# Reshaping a nanobody against a pyocin knob domain

The target was a pyocin knob domain-containing protein from Phocaeicola vulgatus, and the sequence used may represent just one domain of it. The binder was a 119-residue nanobody.

Target sequence: MIQILLGELMKFFPIKGGINPGTDLNTIGGAGIYNLSGEYTNAPFSQSWGNLIVLSDGSKTQIVTEYTGSTFSIFIRGDNSRKWYKVNLTKDI

Starting nanobody: QVKLEESGGGLVQAGRSLRLSCAASEHFSSFLAMGWFRQAPGKERESVAVILIDNDETSYADSVKGRFTISRDNAKKTLYLQMNSLKPEDTAVYYCAANSKSNIFRPSWGQGTQVTVSS

Backbone model:
């Protein structure tokens, strides 16, 4: 049952796998979830691990999560400036 | 659950070398990436070196380029970090990490191994 549900999700929002370090995140336009492991051009962090989420094919909207094991951060961009905005997180239960 | 176990840390004089090892509980074909992070006292944990498993592409922090080399032995399920020309600023707890192909959202972490570089 869970495998069937995941298969249906991947039809609309695929898991795309890893992106080679050095790739320019401005060039990533395919909808889906990508793994980030290393250093990337036009990324909101210098060298780290996380995920890139592209909401729809050709969308300028990108979300990056960063996880270091000691911190968790979220960055969003979507306007023509291509500037990253860090999301201020408030812990809630 | 993936288990990662680091070894090879210790006290070393500046200019000398160390090799860290990380034994994994699974074959590397289960991973997208493996790598090393480090955390110095009072600092945030930072990525040091990463290797993509499917194509062996590597990435290094600027502070270690030319001095550190990441490598692996698939048969031994072991990841290595060769650390040459060590400096006091390399002093940190070093962590092995792996991103599984089955869960790209949450890396597995080792317990860490201390590296202390004296001048």
């Amino acid at each position: 049952m869970i495998q069937i549900l995941l298969g249906e999700l991947m039809k609309f929002f695929p898991i795309k796998g890893g992106i080679n370090p050095g790739t320019d995140l401005n060039t990533i336009g395919g909808a889906g979830i990508y793994n980030l492991s290393g250093e990337y051009t036009n990324a909101p962090f210098s060298q780290s691990w996380g995920n890139l989420i592209v909401l729809s094919d050709g969308s300028k909207t990108q979300i990056v999560t960063e996880y270091t094991g000691s911190t968790f951060s979220i960055f969003i961009r979507g306007d023509n400036s291509r500037k990253w905005y860090k999301v201020n997180l408030t812990k809630d239960i | 659950q993936v288990k990662l176990e680091e070894s090879g840390g210790g006290l070393v004089q500046a200019g000398r070398s160390l090799r860290l090892s990380c034994a994994a509980s699974e074959h590397f074909s289960s991973f997208l990436a493996m790598g090393w992070f480090r955390q110095a006292p009072g600092k945030e944990r930072e990525s040091v070196a990463v290797i993509l498993i499917d194509n062996d592409e590597t990435s290094y922090a600027d502070s270690v380029k030319g001095r550190f080399t990441i490598s692996r032995d698939n048969a031994k399920k072991t990841l290595y970090l060769q650390m040459n020309s060590l400096k006091p600023e390399d002093t940190a707890v070093y962590y092995c990490a792996a991103n599984s192909k089955s869960n790209i959202f949450r890396p597995s972490w080792g317990q860490g191994t201390q590296v202390t570089v004296s001048s």

The site combined strand residues of the target, including Asn35, Ser37, Trp49 and Tyr67, with loop residues such as Asn20, Pro21, Gln47 and Thr68. The nanobody met it with its CDR loops and part of its framework. Numbering runs sequentially along each chain and follows no antibody scheme.

All structures here were modelled, and all effects on binding were predicted from those models, with nothing measured. Each candidate was made from the best design so far, called the reference, and compared with it. Mutations are always in the nanobody, and the residues they contact are the target's.

## 1. Ser59→Arg

Ser59 in CDR2 lay against the target's Pro21 and formed hydrogen bonds with Gln47 and the Glu39 backbone. With arginine there, the candidate ranked far worse and was dropped. It could not be placed reliably on the target. A positive charge might seem a good match for Glu39, but the long side chain probably lacked room.

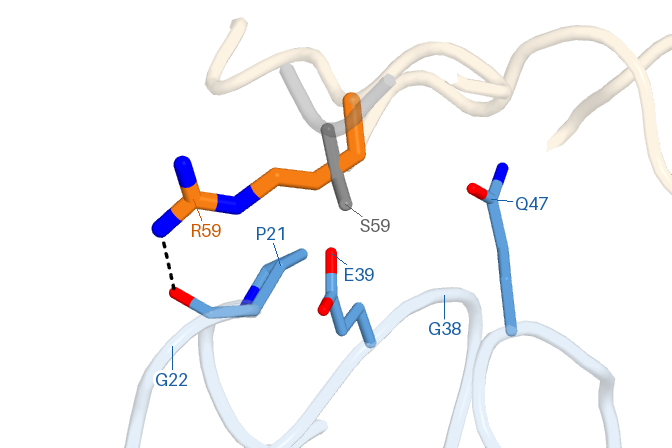
Ser59→Arg near Pro21, Glu39 and Gln47, with the old side chain in gray, the new one in orange and target residues in blue. Here and below, any dashes link polar atoms that lie close in one sampled model; only those that persist from model to model count as bonds in the text.

## 2. Leu52→Gln + Ala97→Ser

Leu52 in CDR2 rested on the target's Asn20 and Pro21, and Ala97 in CDR3 on Trp49. The pair ranked better and became the reference.

Gln52 stayed against Pro21 and hydrogen-bonded to the Ser37 backbone, while Ser97 added a hydrogen bond to its contact with Trp49. Both supplied a polar group without giving up all their packing, which may have outweighed bonds lost elsewhere in CDR2. Their separate contributions are unknown.

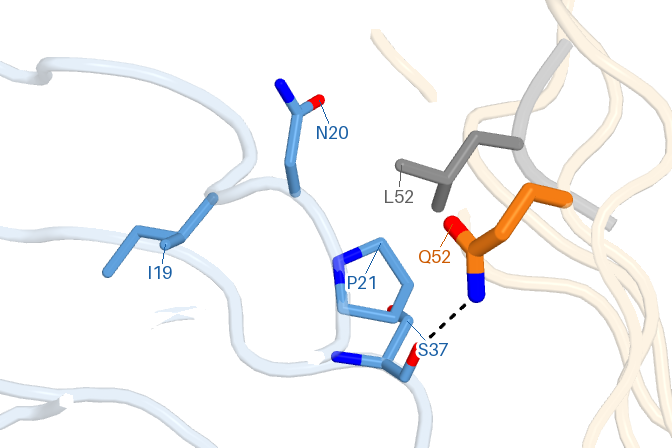
Leu52→Gln beside the target's Asn20, Pro21 and Ser37.

## 3. Val50→Ile + Asn99→Met

Val50 in CDR2 touched the target's Gly38 and Trp49. Asn99 in CDR3 also touched Trp49 and hydrogen-bonded to Ser37. Predicted affinity was higher, and both mutations were carried forward.

Isoleucine's extra carbon extended the contact to Gln47 and Ser48. Met99 gave up the hydrogen bond but lay against Asn35, Trp49 and Tyr67. Fuller nonpolar coverage around the tryptophan is a plausible explanation.

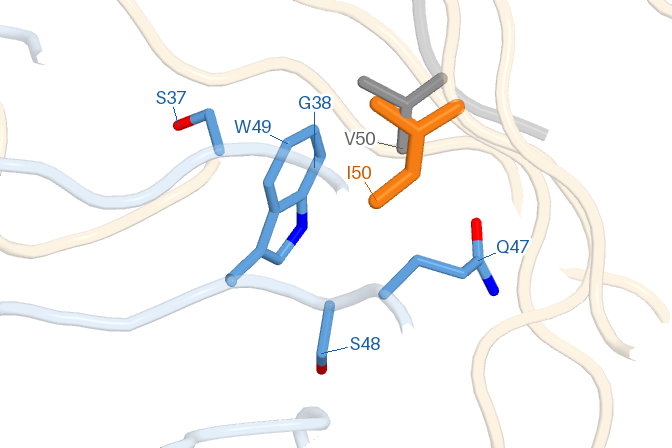
Val50→Ile with the target's Gly38, Gln47, Ser48 and Trp49.

## 4. Ser59→Thr

In the updated reference, Ser59 touched the target's Gln47 and hydrogen-bonded to it. Threonine left the ranking about level, so serine stayed. Thr59 preserved the bond and added contact with Glu39, suggesting that a small hydroxyl side chain fits here even with an extra methyl group.

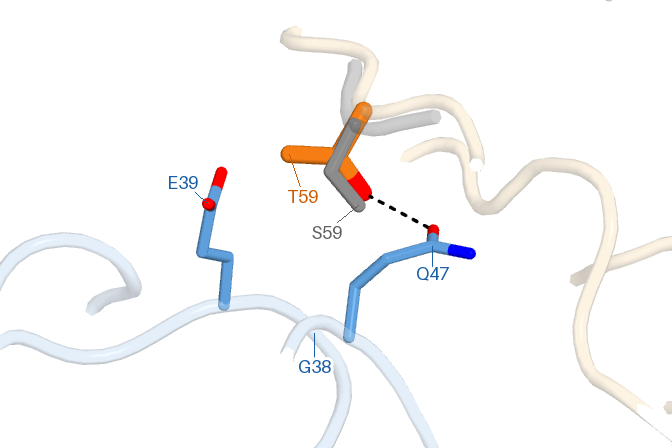
Ser59→Thr next to the target's Gly38, Glu39 and Gln47.

## 5. Ile50→Val

Ile50 spanned the target's Gly38, Gln47, Ser48 and Trp49. The return to valine was predicted to bind far more weakly and was rejected. Val50 reached only Gly38 and Trp49. Because this mutation came alone, it showed that one carbon mattered in this setting, probably by filling space beside Gln47 and Ser48.

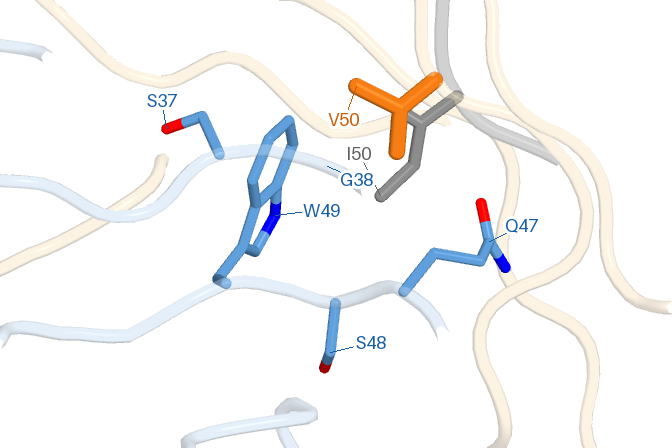
Ile50→Val facing the target's Gly38, Gln47, Ser48 and Trp49.

## 6. Phe105→Gln

Phe105 in CDR3 sat against the target's Ile15, Ile33 and Asn51. The candidate ranked worse, and phenylalanine was retained. Gln105 only grazed Asn35, and the nanobody's neighbouring Ile104 lost its backbone bond to Asn51. A polar amide was likely a poor partner for a patch formed largely by isoleucines.

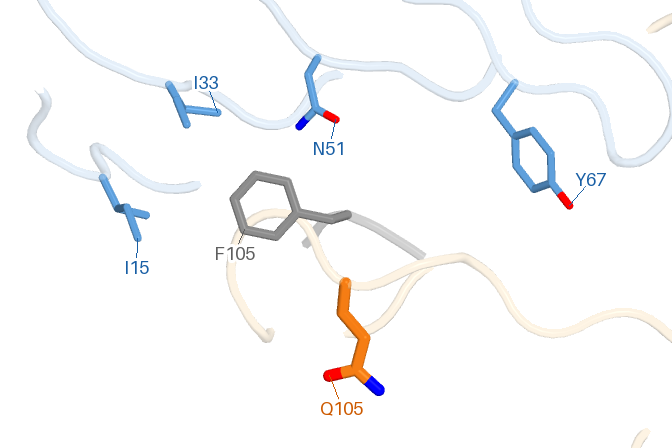
Phe105→Gln near the target's Ile15, Ile33 and Asn51.

## 7. Ser97→Ala + Phe105→Tyr

Ser97 hydrogen-bonded to the target's Trp49, while Phe105 covered Ile15, Ile33 and Asn51. Predicted affinity was lower for this combination, which was set aside.

Ala97 still touched Trp49 but had no hydroxyl to bond with it. Tyr105 left the isoleucines and merely brushed Asn51 and Tyr67, perhaps because its hydroxyl was awkward to bury. Either change could have been responsible.

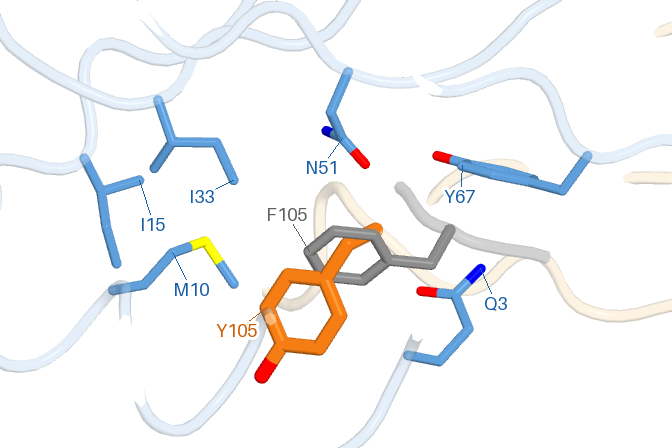
Phe105→Tyr among the target's Ile15, Ile33, Asn51 and Tyr67.

## 8. Ala98→Met

Ala98 in CDR3 had only marginal contact with the target's Trp49. Methionine made no appreciable difference to the ranking and was not adopted. Its contact was just as faint, so the added bulk probably pointed away from the interface.

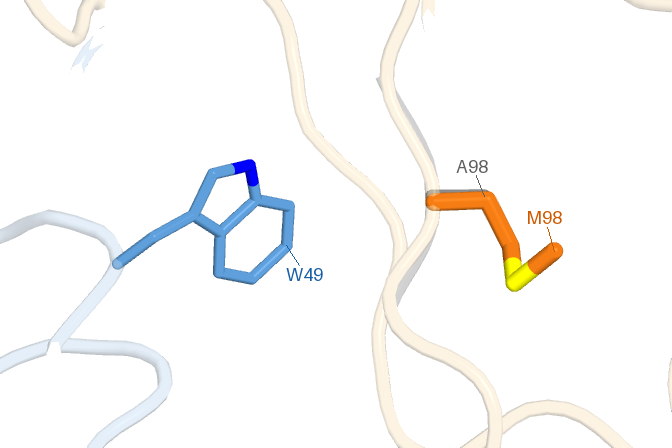
Ala98→Met and the target's Trp49.

## 9. Ser97→Glu + Arg106→Lys

Ser97 touched and hydrogen-bonded to the target's Trp49, and Arg106 in CDR3 skimmed Tyr67. This candidate was predicted to bind more weakly, leaving the reference in place.

Glu97 kept both interactions with Trp49, and Lys106 made no consistent contact. The nanobody's framework Trp109 lost touch with Trp49 and Thr68. A larger, charged residue at 97 may have disturbed that packing, although its effect was not isolated.

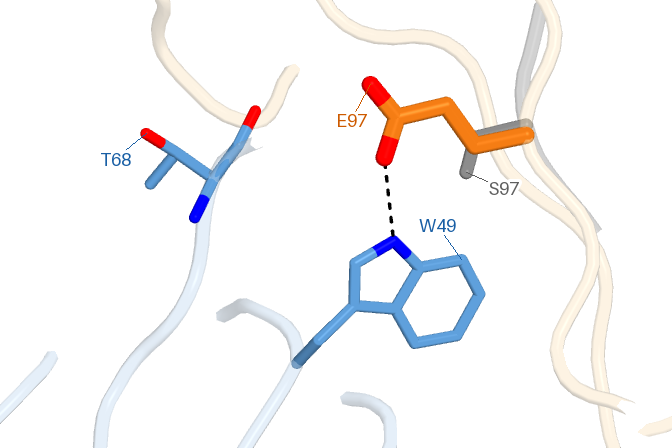
Ser97→Glu alongside the target's Trp49 and Thr68.

## 10. Leu32→Ile + Ile104→Glu

Leu32 in CDR1 touched the target's Asn35. Ile104 lay against Ile15, Gly17 and Asn35, and its backbone hydrogen-bonded to Asn35, Asn51 and Tyr67. The double mutant ranked worse and went no further.

Ile32 was left just grazing Ser37, and Glu104 just grazing Asn35, with the backbone bonds gone. A charge in this partly nonpolar spot may have unseated the loop, though Ile32 could share the blame.

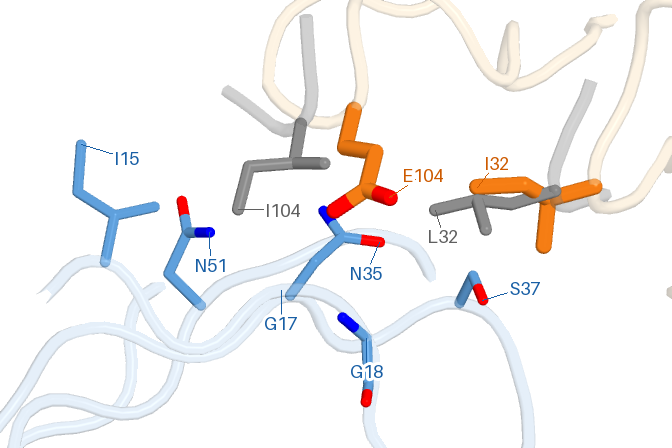
Ile104→Glu and Leu32→Ile near the target's Ile15, Gly17, Asn35 and Ser37.

## 11. Ile50→Val + Glu57→Val

Ile50 contacted the target's Gly38, Gln47, Ser48 and Trp49, whereas Glu57 in CDR2 hardly reached Pro21. Predicted affinity was essentially unchanged, and the reference stood.

Val50 again lost Gln47 and Ser48, but Val57 settled against Pro21. Since Ile50→Val alone had been very costly in the same reference, valine at 57 appears to have compensated, plausibly by giving the proline ring a nonpolar partner.

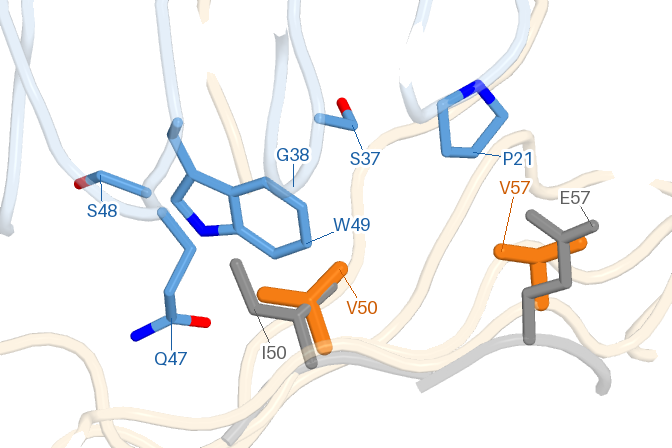
Ile50→Val and Glu57→Val with the target's Pro21, Gln47, Ser48 and Trp49.

## 12. Arg106→Leu

Arg106 made only glancing contact with the target's Tyr67. The leucine variant ranked about the same and was not kept. Leu106 came no closer to a firm contact, suggesting that this position was too peripheral for its charge to count for much.

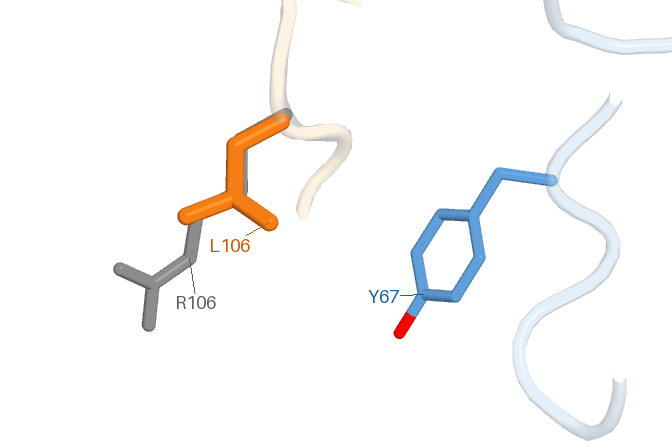
Arg106→Leu beside the target's Tyr67.

## 13. Ala33→Met + Met99→Tyr

Ala33 in CDR1 and Met99 both leaned on the target's Trp49, with Met99 also touching Asn35 and Tyr67. Together the mutations ranked far worse and were discarded. No dependable binding arrangement emerged. Enlarging two residues against the same tryptophan probably overcrowded it, but either alone might have done so.

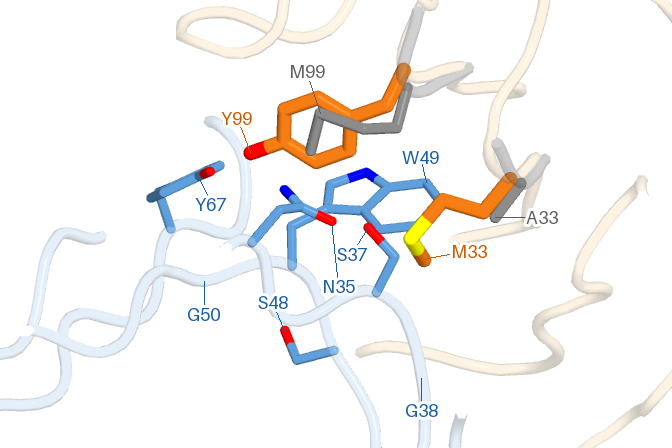
Met99→Tyr and Ala33→Met overlaid on the reference's pose, near the target's Asn35, Trp49 and Tyr67.

## 14. Glu57→Ile

Glu57 sat at the edge of the target's Pro21, scarcely in contact. With isoleucine, the nanobody was predicted to bind more tightly, and this became the new reference.

Ile57 rested on both Asn20 and Pro21, and the nanobody's Asn55 regained a hydrogen bond to Asn20, although a few contacts elsewhere lapsed. As with valine in candidate 11, a branched nonpolar side chain seemed to suit this loop better than a carboxylate.

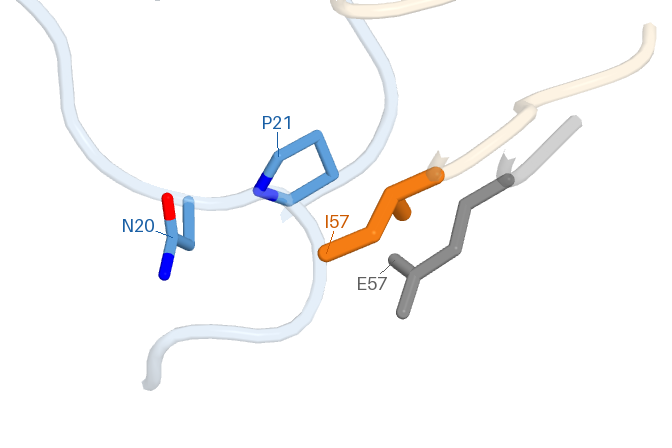
Glu57→Ile next to the target's Asn20 and Pro21.

## 15. Ile50→Val + Met99→Gln

Ile50 now touched the target's Ser37, Gly38, Ser48 and Trp49, and Met99 touched Trp49 and Tyr67. Predicted affinity was far lower, so neither mutation was kept.

Val50 lost Ser48, while Gln99 gained a hydrogen bond to Asn35 but lost Tyr67. The pair nearly reversed candidate 3, and the new bond apparently could not replace the nonpolar packing around Trp49.

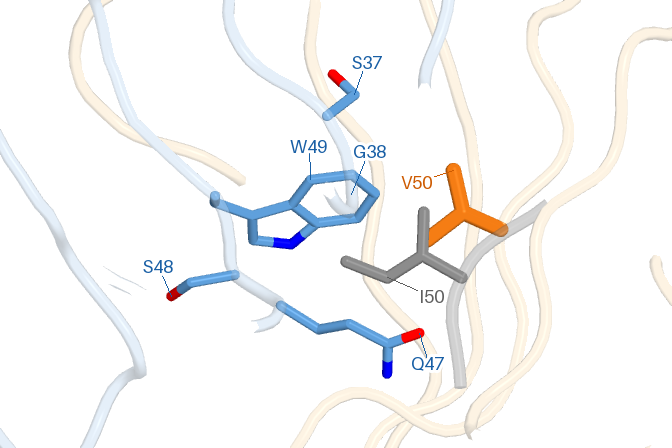
Ile50→Val opposite the target's Ser37, Gly38, Ser48 and Trp49.

## 16. Ala33→Val + Ser59→Gln

Ala33 abutted the target's Trp49. Ser59 nestled against Gly38, Glu39 and Gln47, with a hydrogen bond to the Glu39 backbone. The candidate ranked far worse and was abandoned.

Its position on the target was too uncertain to interpret. The result echoed candidates 1 and 13, which also enlarged one of these residues. Crowding is a likely cause, but it cannot be pinned on either site.

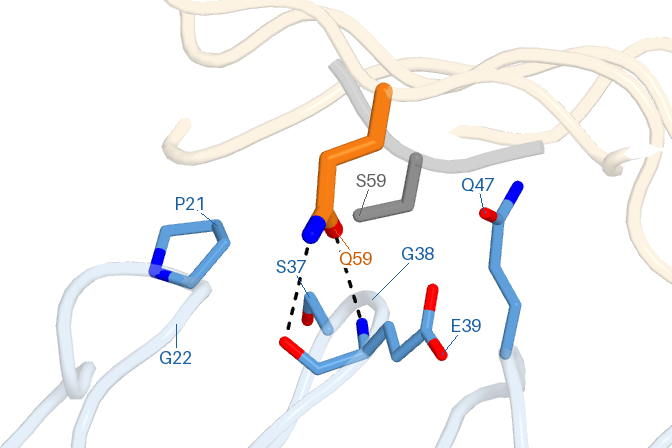
Ser59→Gln near the target's Gly38, Glu39 and Gln47.

## 17. Ile104→Met + Phe105→Ile

Ile104 touched the target's Ile15 and Asn35 and made backbone bonds to Asn35, Asn51 and Tyr67. Phe105 lay on Ile15, Ile33 and Asn51. The ranking held roughly steady, and the reference was unchanged.

Met104 added contact with Gly17 and kept the bonds to Asn35 and Asn51, while Ile105 shifted to Met10 and Ile15. Staying hydrophobic seems to have let this stretch tolerate new shapes.

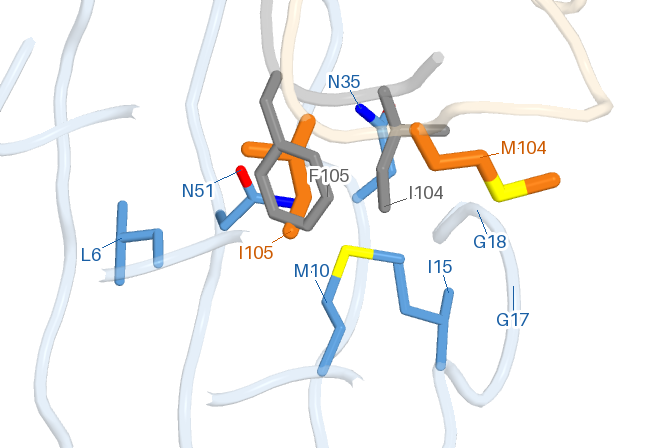
Ile104→Met and Phe105→Ile with the target's Met10, Ile15, Gly17, Asn35 and Asn51.

## 18. Ile104→Leu

Ile104 again began against the target's Ile15 and Asn35, held by its backbone bonds. Leucine gave similar predicted affinity and was not carried forward. It traded Ile15 for Gly17 and preserved the bonds to Asn35, Asn51 and Tyr67, so the exact branching probably mattered less than keeping the backbone seated.

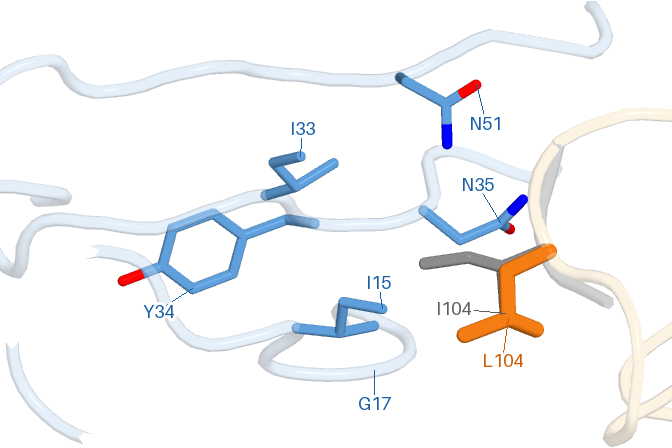
Ile104→Leu amid the target's Ile15, Gly17, Asn35 and Asn51.

## 19. Leu32→Phe + Ser97→Arg

Leu32 contacted the target's Gly18 and Asn35, and Ser97 hydrogen-bonded to Trp49. This pair was predicted to bind far more weakly and was rejected.

Phe32 touched Gly17 and Asn35. Arg97 stayed against Trp49 but hydrogen-bonded to the Tyr67 backbone instead, and the nanobody's framework Arg45 lost its hold on Thr68. The long arginine may have pushed the framework away, though a role for Phe32 cannot be excluded.

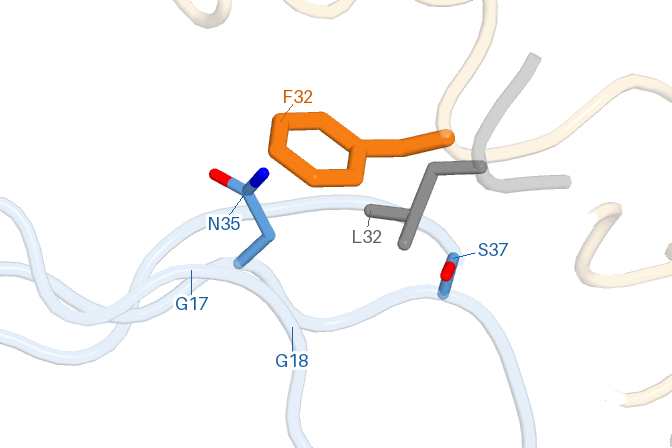
Leu32→Phe by the target's Gly17, Gly18 and Asn35.

## The resulting design

The best design overall was candidate 14, carrying Val50→Ile + Leu52→Gln + Glu57→Ile + Ala97→Ser + Asn99→Met. It ranked far better than the starting nanobody, and its interface was predicted with confidence.

Final sequence: QVKLEESGGGLVQAGRSLRLSCAASEHFSSFLAMGWFRQAPGKERESVAIIQIDNDITSYADSVKGRFTISRDNAKKTLYLQMNSLKPEDTAVYYCSAMSKSNIFRPSWGQGTQVTVSS

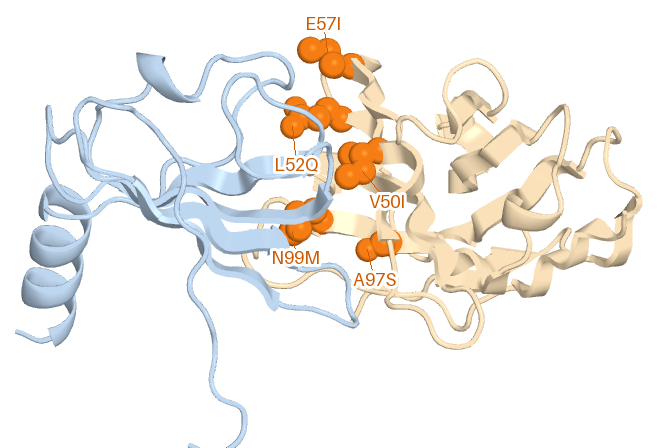
The whole final complex, with the target in pale blue, the nanobody in pale orange and side chains that differ from the start as orange spheres.

## What this target wants

The predictions favor a close, mostly nonpolar fit around the target's Trp49. The nanobody supplied it with Ala33, Ile50, Ser97, Met99 and Pro107, plus framework Phe37 and Trp109. Isoleucine at 50 had the clearest support. A small hydroxyl at 97 and a flexible hydrophobic chain at 99 also looked favorable, though both were only changed alongside other positions.

At the target's Asn20 and Pro21, the models favor a branched hydrophobic residue at nanobody position 57, with Gln52 and Asn55 nearby. Position 59 suits serine or threonine. Positions 104 and 105 suit hydrophobic side chains near the target's Ile15, with the backbone of 104 bonded to Asn35, Asn51 and Tyr67. The framework's Glu44, Arg45 and Ser47 provided further hydrogen bonds but were never varied.

The predictions argue against long side chains at 59 and polar replacements at 105. With less certainty, because these mutations came in pairs, they also disfavor added bulk at 33, a large ring at 99 and charge at 97 or 104. Changes at 98 and 106, which hardly met the target, offered no predicted gain.